# Tuning a minibinder against a FAS1-like dehydratase domain

The binder covers an exposed strand edge and the neighbouring helices and loops of a FAS1-like dehydratase domain-containing protein from Actinomycetota. The 77-residue minibinder pairs its strand 2 with that edge and lays its helices over the surrounding surface.

Target sequence: MPMNQSLKGKEYQEVSFPVERDRVVQFADAIGERNPLYRDAEAAKAAGYGEQLAPPTFVTVMQIMTSGQVVLDQELGLNYMMVVHGEQEYEWRRPVVVGDVLKAVPRIADIYAKGPNEFLVIEADIKDASGETVVVARSTLLSRGTASSGG

Starting binder: MTIMERFYELVKEKKILKMIKEAIGNDGVEIVIELFKENGEEVVRLRIRFFTAEAFREYQRLFKRDNPKEASFLNVD

Computed backbone of the complex, before any changes:
Amino acid sequence: MPMNQSLKGKEYQEVSFPVERDRVVQFADAIGERNPLYRDAEAAKAAGYGEQLAPPTFVTVMQIMTSGQVVLDQELGLNYMMVVHGEQEYEWRRPVVVGDVLKAVPRIADIYAKGPNEFLVIEADIKDASGETVVVARSTLLSRGTASSGG
Amino acid sequence: MTIMERFYELVKEKKILKMIKEAIGNDGVEIVIELFKENGEEVVRLRIRFFTAEAFREYQRLFKRDNPKEASFLNVD
């Protein structure tokens, strides 16, 4: 069963994600990252960043939250059994720092077929409290063999 | 060095990406990191491409393990 192409462009519920120091340190601990930039605001300032950094992959927590709304949308008709994830992409305009309150409205950027396969592109423009883009997160999901209904 | 040039070097730092490659294996994933300008602003891009369903499932397991509440909708161990 093909995905519902009429949902192209659909926007979902805004996600708000405060970047708290303790959460950043817990994430750094979990991935074995000991760099003082992620633990010590004075070290980050001395390196020219202005505030304690979140590790680059910390943004994936927010991407999971935003993508989840889309993949769970029953109206979309995504067949989880056929999904092979093709690509994840992040484009930072600046690093994420402790004290950021990140906000994003996830959306379906595209749904298209190529041969027997379908592609779902989910995009989240993750902005700070001032409305400036911090990072754009994009996920492309490949749905294998679903372009034709029942054959 | 600009802030984005320094950040680019941090993204290239293997600790974060090494964990992904060790969990998935070298043949299951491609990781590309770029620094470029767009409309006069520096941009750092990280692209992770999965070649198999198993690579994708391992990636999901890694992030669910570390973020169980946020990733609770993922059906992985």
């Amino acid at each position: 069963m093909p995905m519902n192409q009429s949902l192209k462009g659909k926007e979902y519920q805004e996600v708000s994600f405060p970047v708290e120091r303790d959460r950043v340190v817990q994430f750094a601990d979990a991935i074995g990252e000991r760099n003082p930039l992620y633990r010590d605001a004075e070290a980050a300032k001395a390196a020219g960043y202005g505030e304690q950094l979140a590790p680059p992959t910390f943004v994936t927590v927010m991407q999971i939250m935003t993508s989840g709304q889309v993949v769970l949308d029953q109206e979309l008709g995504l067949n989880y059994m056929m999904v092979v994830h093709g690509e994840q992409e992040y484009e930072w305009r600046r690093p994420v720092v402790v004290g950021d309150v990140l906000k994003a409205v996830p959306r379906i950027a595209d749904i298209y077929a190529k041969g027997p396969n379908e592609f779902l592109v989910i995009e989240a423009d993750i902005k700070d409290a001032s409305g400036e883009t911090v990072v754009v997160a994009r996920s492309t999901l490949l749905s294998r063999g679903t372009a034709s209904s029942g054959g | 060095m600009t802030i984005m040039e320094r950040f680019y070097e941090l993204v290239k730092e293997k600790k974060i990406l090494k964990m992904i490659k060790e969990a998935i294996g070298n043949d299951g994933v491609e990781i590309v990191i770029e620094l470029f300008k767009e409309n006069g602003e520096e941009v750092v891009r990280l692209r992770i491409r999965f070649f198999t369903a198993e690579a994708f499932r391992e990636y999901q397991r890694l992030f669910k393990r570390d973020n169980p509440k946020e990733a609770s909708f993922l059906n992985v161990d």

All structures and outcomes here are model predictions, and none is an experimental measurement. Each trial modifies the incumbent, the best design so far. Residues belong to the binder unless marked as the target's.

## Trial 1: K15F/V43W/N67F

K15 in helix 2 grazes target E33, V43 in strand 2 rests on target E91 and R93, and loop residue N67 skims target F27 and V61. Predicted affinity is essentially unchanged, so the start remains the incumbent. F15 reaches target I31 and G32, W43 keeps valine's partners, and F67 covers target R23, F27, F58 and V61. The added packing brings no net benefit.

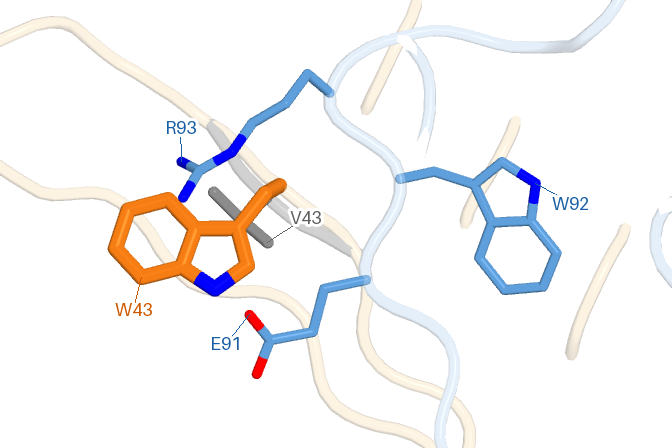
V43W beside target E91, W92 and R93, with the old side chain gray, the new one orange and target residues blue. The close-ups each come from a single predicted structure, whose polar contacts are dashed; only those that persist from model to model count as bonds in the text.

## Trial 2: I3L/I16N/F50Q

I3 in helix 1 contacts target G48, Y49 and P95, I16 in helix 2 touches target T57, and F50 in strand 2 covers target G86. The modelled interaction gets much weaker. The binder shifts, L3 disengages, and Q50 keeps only the backbone pairing. N16 hydrogen-bonds to target E33 and T57, apparently too little to replace the lost hydrophobic packing.

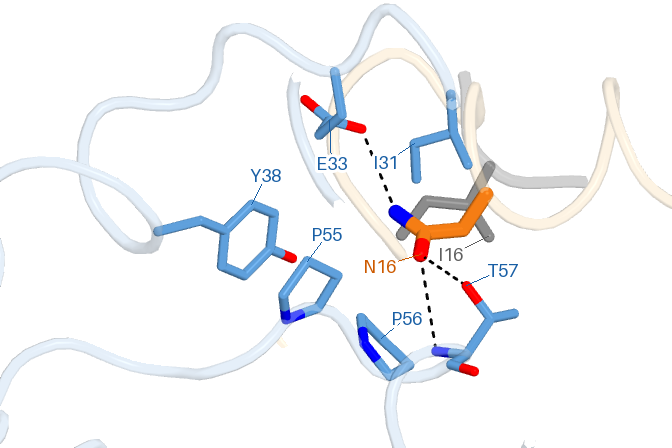
I16N near target E33, P56 and T57.

## Trial 3: E13G

E13 in helix 1 sits near another negative charge, target E33. Computed binding holds level. Glycine removes the clash of charges and makes no lasting contact, suggesting that the repulsion costs little or that glycine's flexibility offsets the relief.

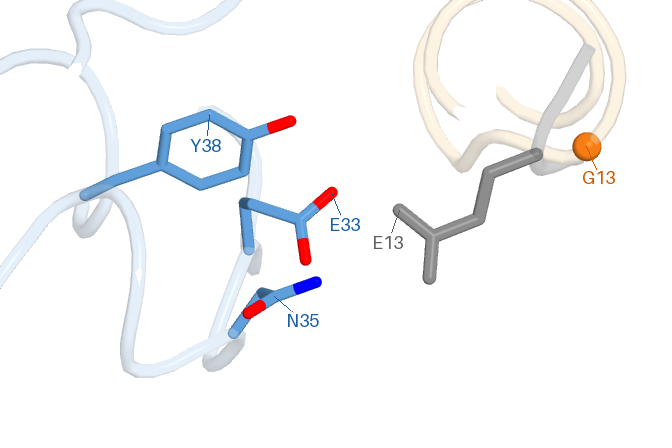
E13G near target E33, N35 and Y38.

## Trial 4: I16L/E41Y/F63L

I16 touches target T57, E41 in strand 2 brushes target R93, and F63 in helix 3 lies against target T60 and I64. Predicted affinity is higher, making this the incumbent. L16 adds target P56, Y41 packs against and hydrogen-bonds to target R93, and L63 keeps its partners while N67 moves onto the same patch. A closer fit is plausible, but no substitution is isolated.

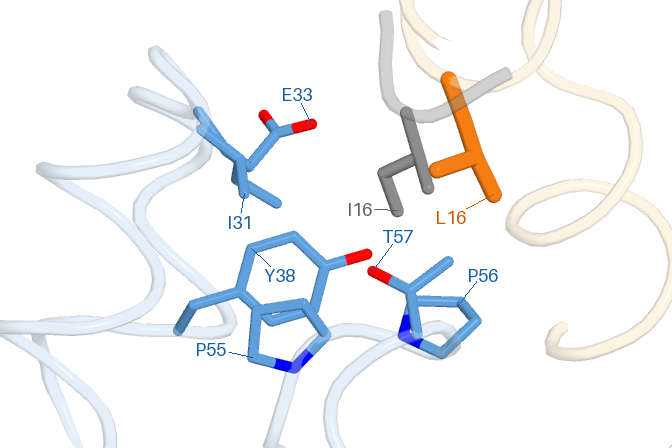
I16L near target I31, P56 and T57.

## Trial 5: M4D

M4 in helix 1 lies across target W92, R93 and R94. The substitution is expected to hurt. D4 only grazes target Y49, and I3 loses its packing, although M1 gains some. A short, charged side chain probably cannot replace methionine's nonpolar reach.

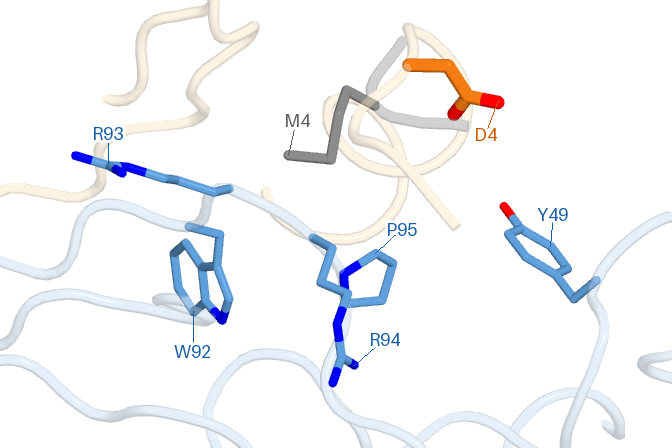
M4D near target Y49, W92, R93 and R94.

## Trial 6: L16F/Y41E/R47K

L16 contacts target P56 and T57, Y41 engages target R93, and R47 in strand 2 forms salt bridges with target E87 and E89. The modelled interaction stays about as strong. F16 keeps leucine's partners, K47 loses the bridges, and E41 and E38 pair with target R93. The electrostatic changes may cancel.

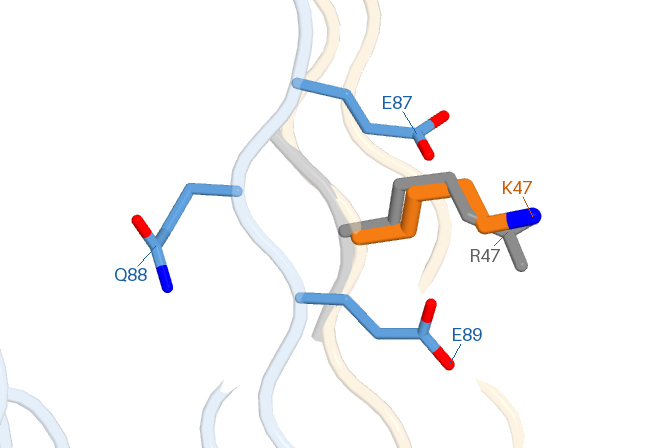
R47K beside target E87, Q88 and E89.

## Trial 7: R47Y/L63H/R65T

R47 bridges to target E87 and E89, while in helix 3, L63 contacts target T60 and I64 and R65 skims target A30 and I31. Computed binding goes down. Y47 trades the bridges for a hydrogen bond to target E87, H63 and T65 disengage, and the binder shifts. Since trial 6 tolerates losing those bridges, polar histidine at 63 is a reasonable suspect.

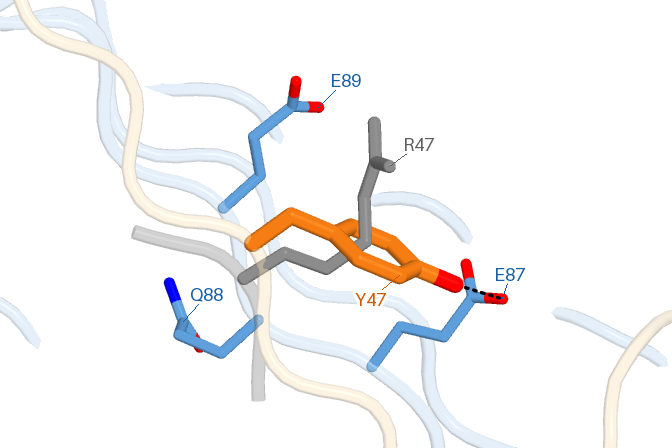
R47Y beside target E87, Q88 and E89.

## Trial 8: L10F/T52S/Y59L

L10 in helix 1 rests on target L37, loop residue T52 brushes target V84 and H85, and Y59 in helix 3 hydrogen-bonds to target Y90. This variant is expected to be a much weaker binder. F10 adds target N35, Y38 and L53, but the binder moves and S52 and L59 lose contact. Crowding at 10 or the missing tyrosine could be responsible.

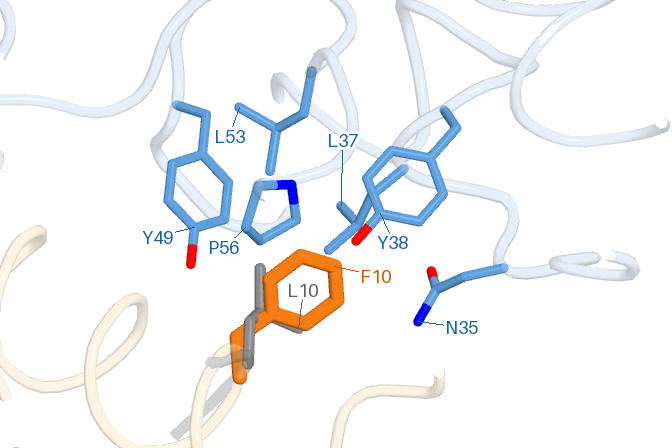
L10F among target N35, L37, Y38 and L53.

## Trial 9: E13D/L46R/R47L

E13 neighbours target E33, L46 in strand 2 nestles against target Y90 and W92, and R47 pairs with target E87 and E89. Predicted affinity is far lower. The binder cannot be placed reliably, so its new contacts are unknown. Burying arginine's charge where leucine fits is a likely cause.

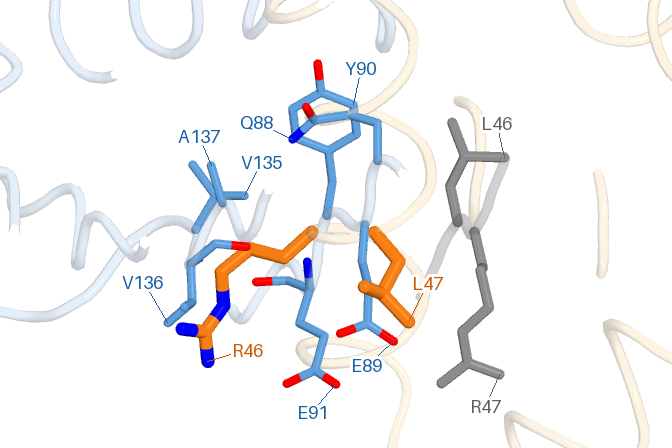
L46R/R47L overlaid on the incumbent's pose, near target Q88, E89 and Y90.

## Trial 10: I3W/F7V/T52Q

In helix 1, I3 touches target Y49 and P95, and F7 sits among target P56, W92 and P95. T52 grazes target V84 and H85. Computed binding drops sharply. V7 retains only target P95, W3 takes over target R93 and R94 as M4 loses its packing, and Q52 stays peripheral. Valine probably underfills the pocket, and tryptophan may displace M4.

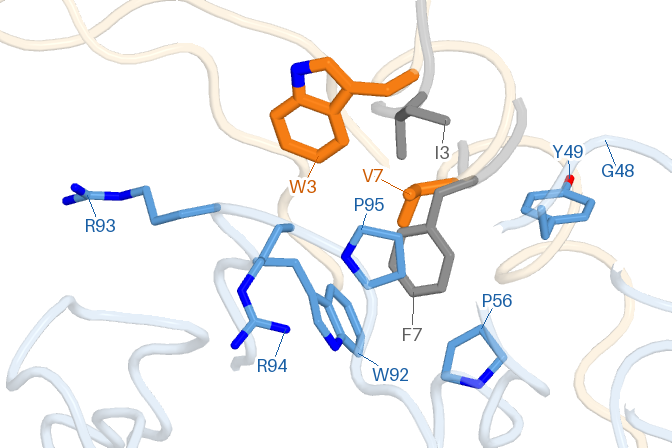
I3W/F7V near target P56, W92, R93 and P95.

## Trial 11: I48E/F56W/Q60I

I48 in strand 2 pairs its backbone with target Q88. In helix 3, F56 contacts target V83, G86 and L141, and Q60 hydrogen-bonds to target Y80. The combination is expected to hurt badly. No dependable binding geometry emerges to explain why, though a charge at 48 might destabilize the strand or the fold.

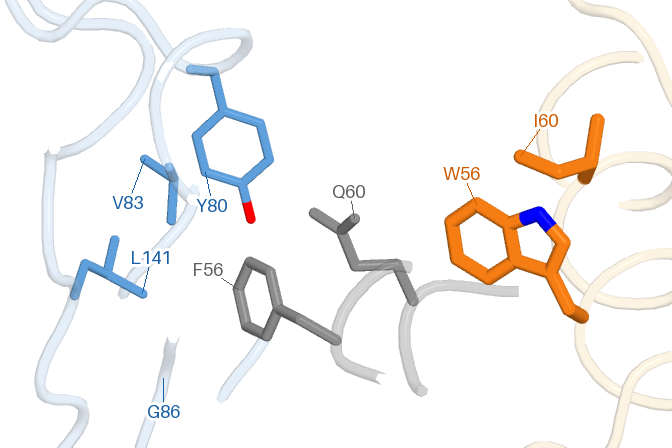
F56W/Q60I overlaid on the incumbent's pose, near target Y80, V83, G86 and L141.

## Trial 12: F7Y/E42R/D66G

F7 occupies its pocket, E42 in strand 2 skims target W92 and R93, and D66 in helix 3 lightly touches target R23, F27, A30 and I31. Predicted affinity hardly moves. Y7 preserves the packing and hydrogen-bonds to target W92, while R42 and G66 remain marginal. The ring seems to be what matters at 7.

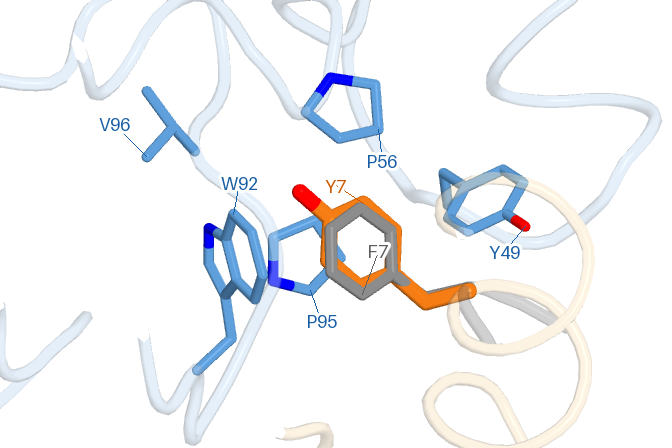
F7Y among target P56, W92 and P95.

## Trial 13: L16F/D66I/N67F

L16 contacts target P56 and T57, and D66 grazes the target helix around F27. N67 hydrogen-bonds to target R23 and T60 and touches target V61 and I64. The modelled interaction gets stronger, and all three substitutions carry forward. F16 reaches target I31, I66 covers target F27 and A30, and F67 meets target F27, V61 and I64. They probably bury this hydrophobic patch together. L16F and N67F each appear in earlier neutral variants, which points to I66 or the combination.

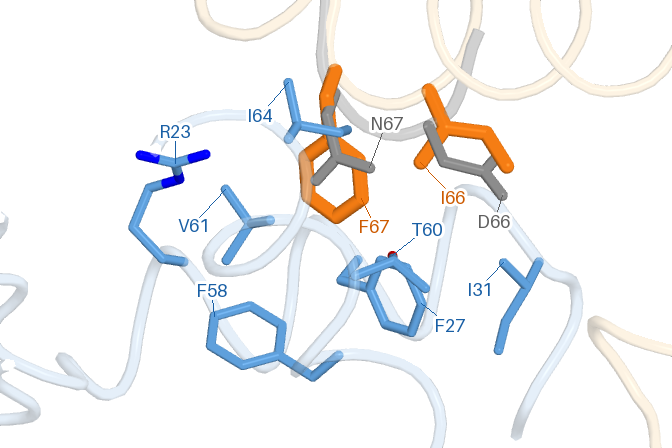
D66I/N67F near target F27, I31, V61 and I64.

## Trial 14: K14D

K14, in the loop after helix 1, has no persistent target contact. Computed binding goes up, giving a new incumbent. D14 hydrogen-bonds to both backbone and side chain of target T57, near the start of a helix, where a carboxylate is typically welcome. The repulsion between E13 and target E33 also disappears, but trial 3 suggests the new bonds matter more.

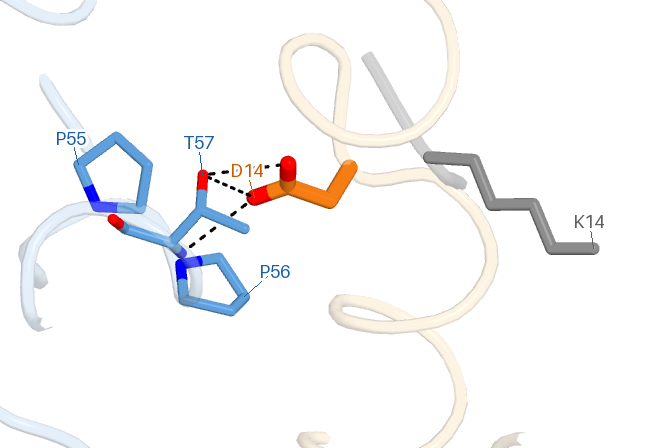
K14D beside target P55, P56 and T57.

## Trial 15: R6K/Y41E/T52S

R6 in helix 1 hydrogen-bonds to the target A47 backbone and touches target Y49, Y41 leans on target R93, and T52 brushes target V84. No real change in binding is expected. K6 reproduces arginine's contacts, E41 forms a salt bridge with target R93, and S52 stays peripheral, so these look like even trades.

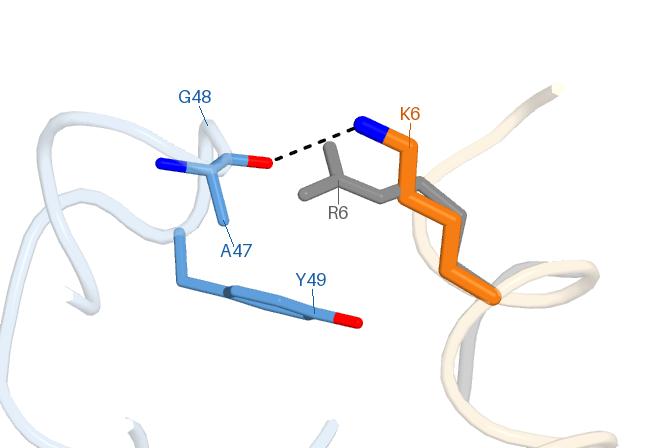
R6K beside target A47, G48 and Y49.

## Trial 16: V11F/F51Q/F56Y

V11 in helix 1 touches target P56, loop residue F51 skims target H85, and F56 contacts target V83, G86 and L141. Computed binding is about the same. F11 gains target W92 as V44 stops packing there, Q51 disengages, and Y56 settles on target V83, V84 and H85. Packing appears merely redistributed.

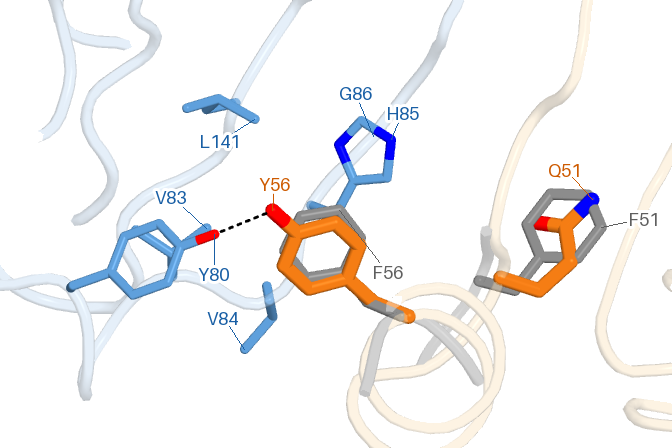
F51Q/F56Y near target V83, V84 and H85.

## Trial 17: F36V/L46P/A71T

F36 in strand 1 grazes target E91, L46 lies against target Y90 and W92, and loop residue A71 touches target I64. Predicted affinity is lower. P46 and T71 keep their partners, while V36 loses contact and V44 stops packing against target W92. These modest changes explain little. Proline, lacking a backbone NH, may strain the strand pairing.

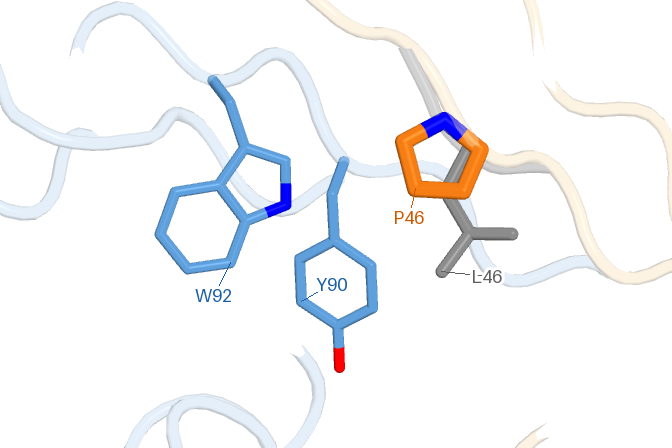
L46P beside target Y90 and W92.

## Trial 18: F56Q

F56 rests on target V83, G86 and L141. The modelled interaction is comparable in strength. Q56 moves to target V84 and H85, and F50 and A53 lose some nearby contacts. An aromatic ring at 56 seems dispensable.

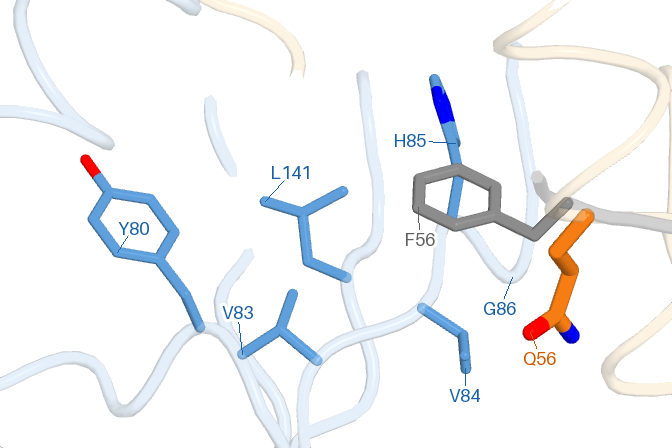
F56Q near target V83, V84, H85 and L141.

## Trial 19: R6K/F16L/A53E

R6 engages target A47 and Y49, F16 contacts target I31 and T57, and A53 in helix 3 sits against target V84. Predicted affinity stays level. K6 and L16 keep those partners, L16 adds target F27, and E53 gains a salt bridge with target R144. I66 loses target A30 and I31, perhaps offsetting the gains.

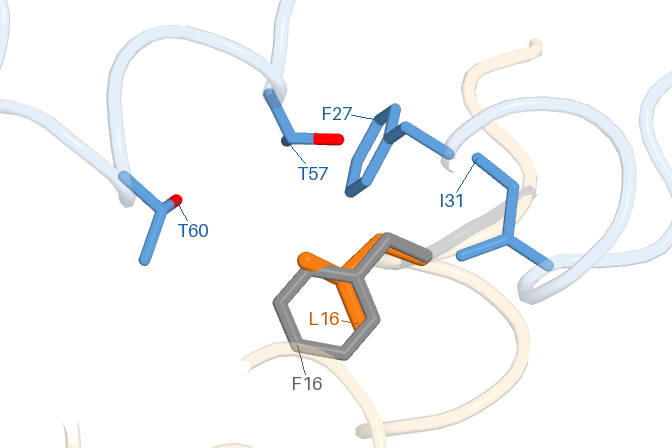
F16L near target F27, I31 and T57.

## The best design and what this target wants

The best design comes from trial 14. It carries K14D/I16F/E41Y/F63L/D66I/N67F and is expected to be a much stronger binder than the start.

Final sequence: MTIMERFYELVKEDKFLKMIKEAIGNDGVEIVIELFKENGYEVVRLRIRFFTAEAFREYQRLLKRIFPKEASFLNVD

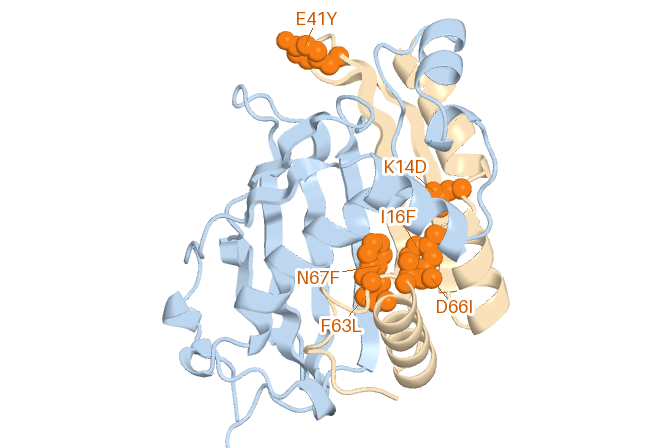
The final complex, with the target pale blue, the binder pale orange and side chains that differ from the start as orange spheres.

The predictions favor a regular strand, with V44, L46, I48 and F50 pairing along target W92, Y90, Q88 and G86. Beside it, they favor nonpolar anchors on helix 1, notably methionine at 4 and an aromatic ring at 7. The target patch around F27, I31, V61 and I64 suits hydrophobic residues at 16, 63, 66 and 67, with leucine or phenylalanine serving at 16. Aspartate at 14, facing target T57, is the one gain traced to a single substitution.

Positions 6, 13, 41 and 56 allow some variety. The predictions argue against aspartate at 4 and, less directly because the substitutions come in groups, against charge at 46 or 48, proline at 46, a small residue at 7 and histidine at 63. Extra contacts alone do not ensure higher predicted affinity, especially when existing anchors move to accommodate them.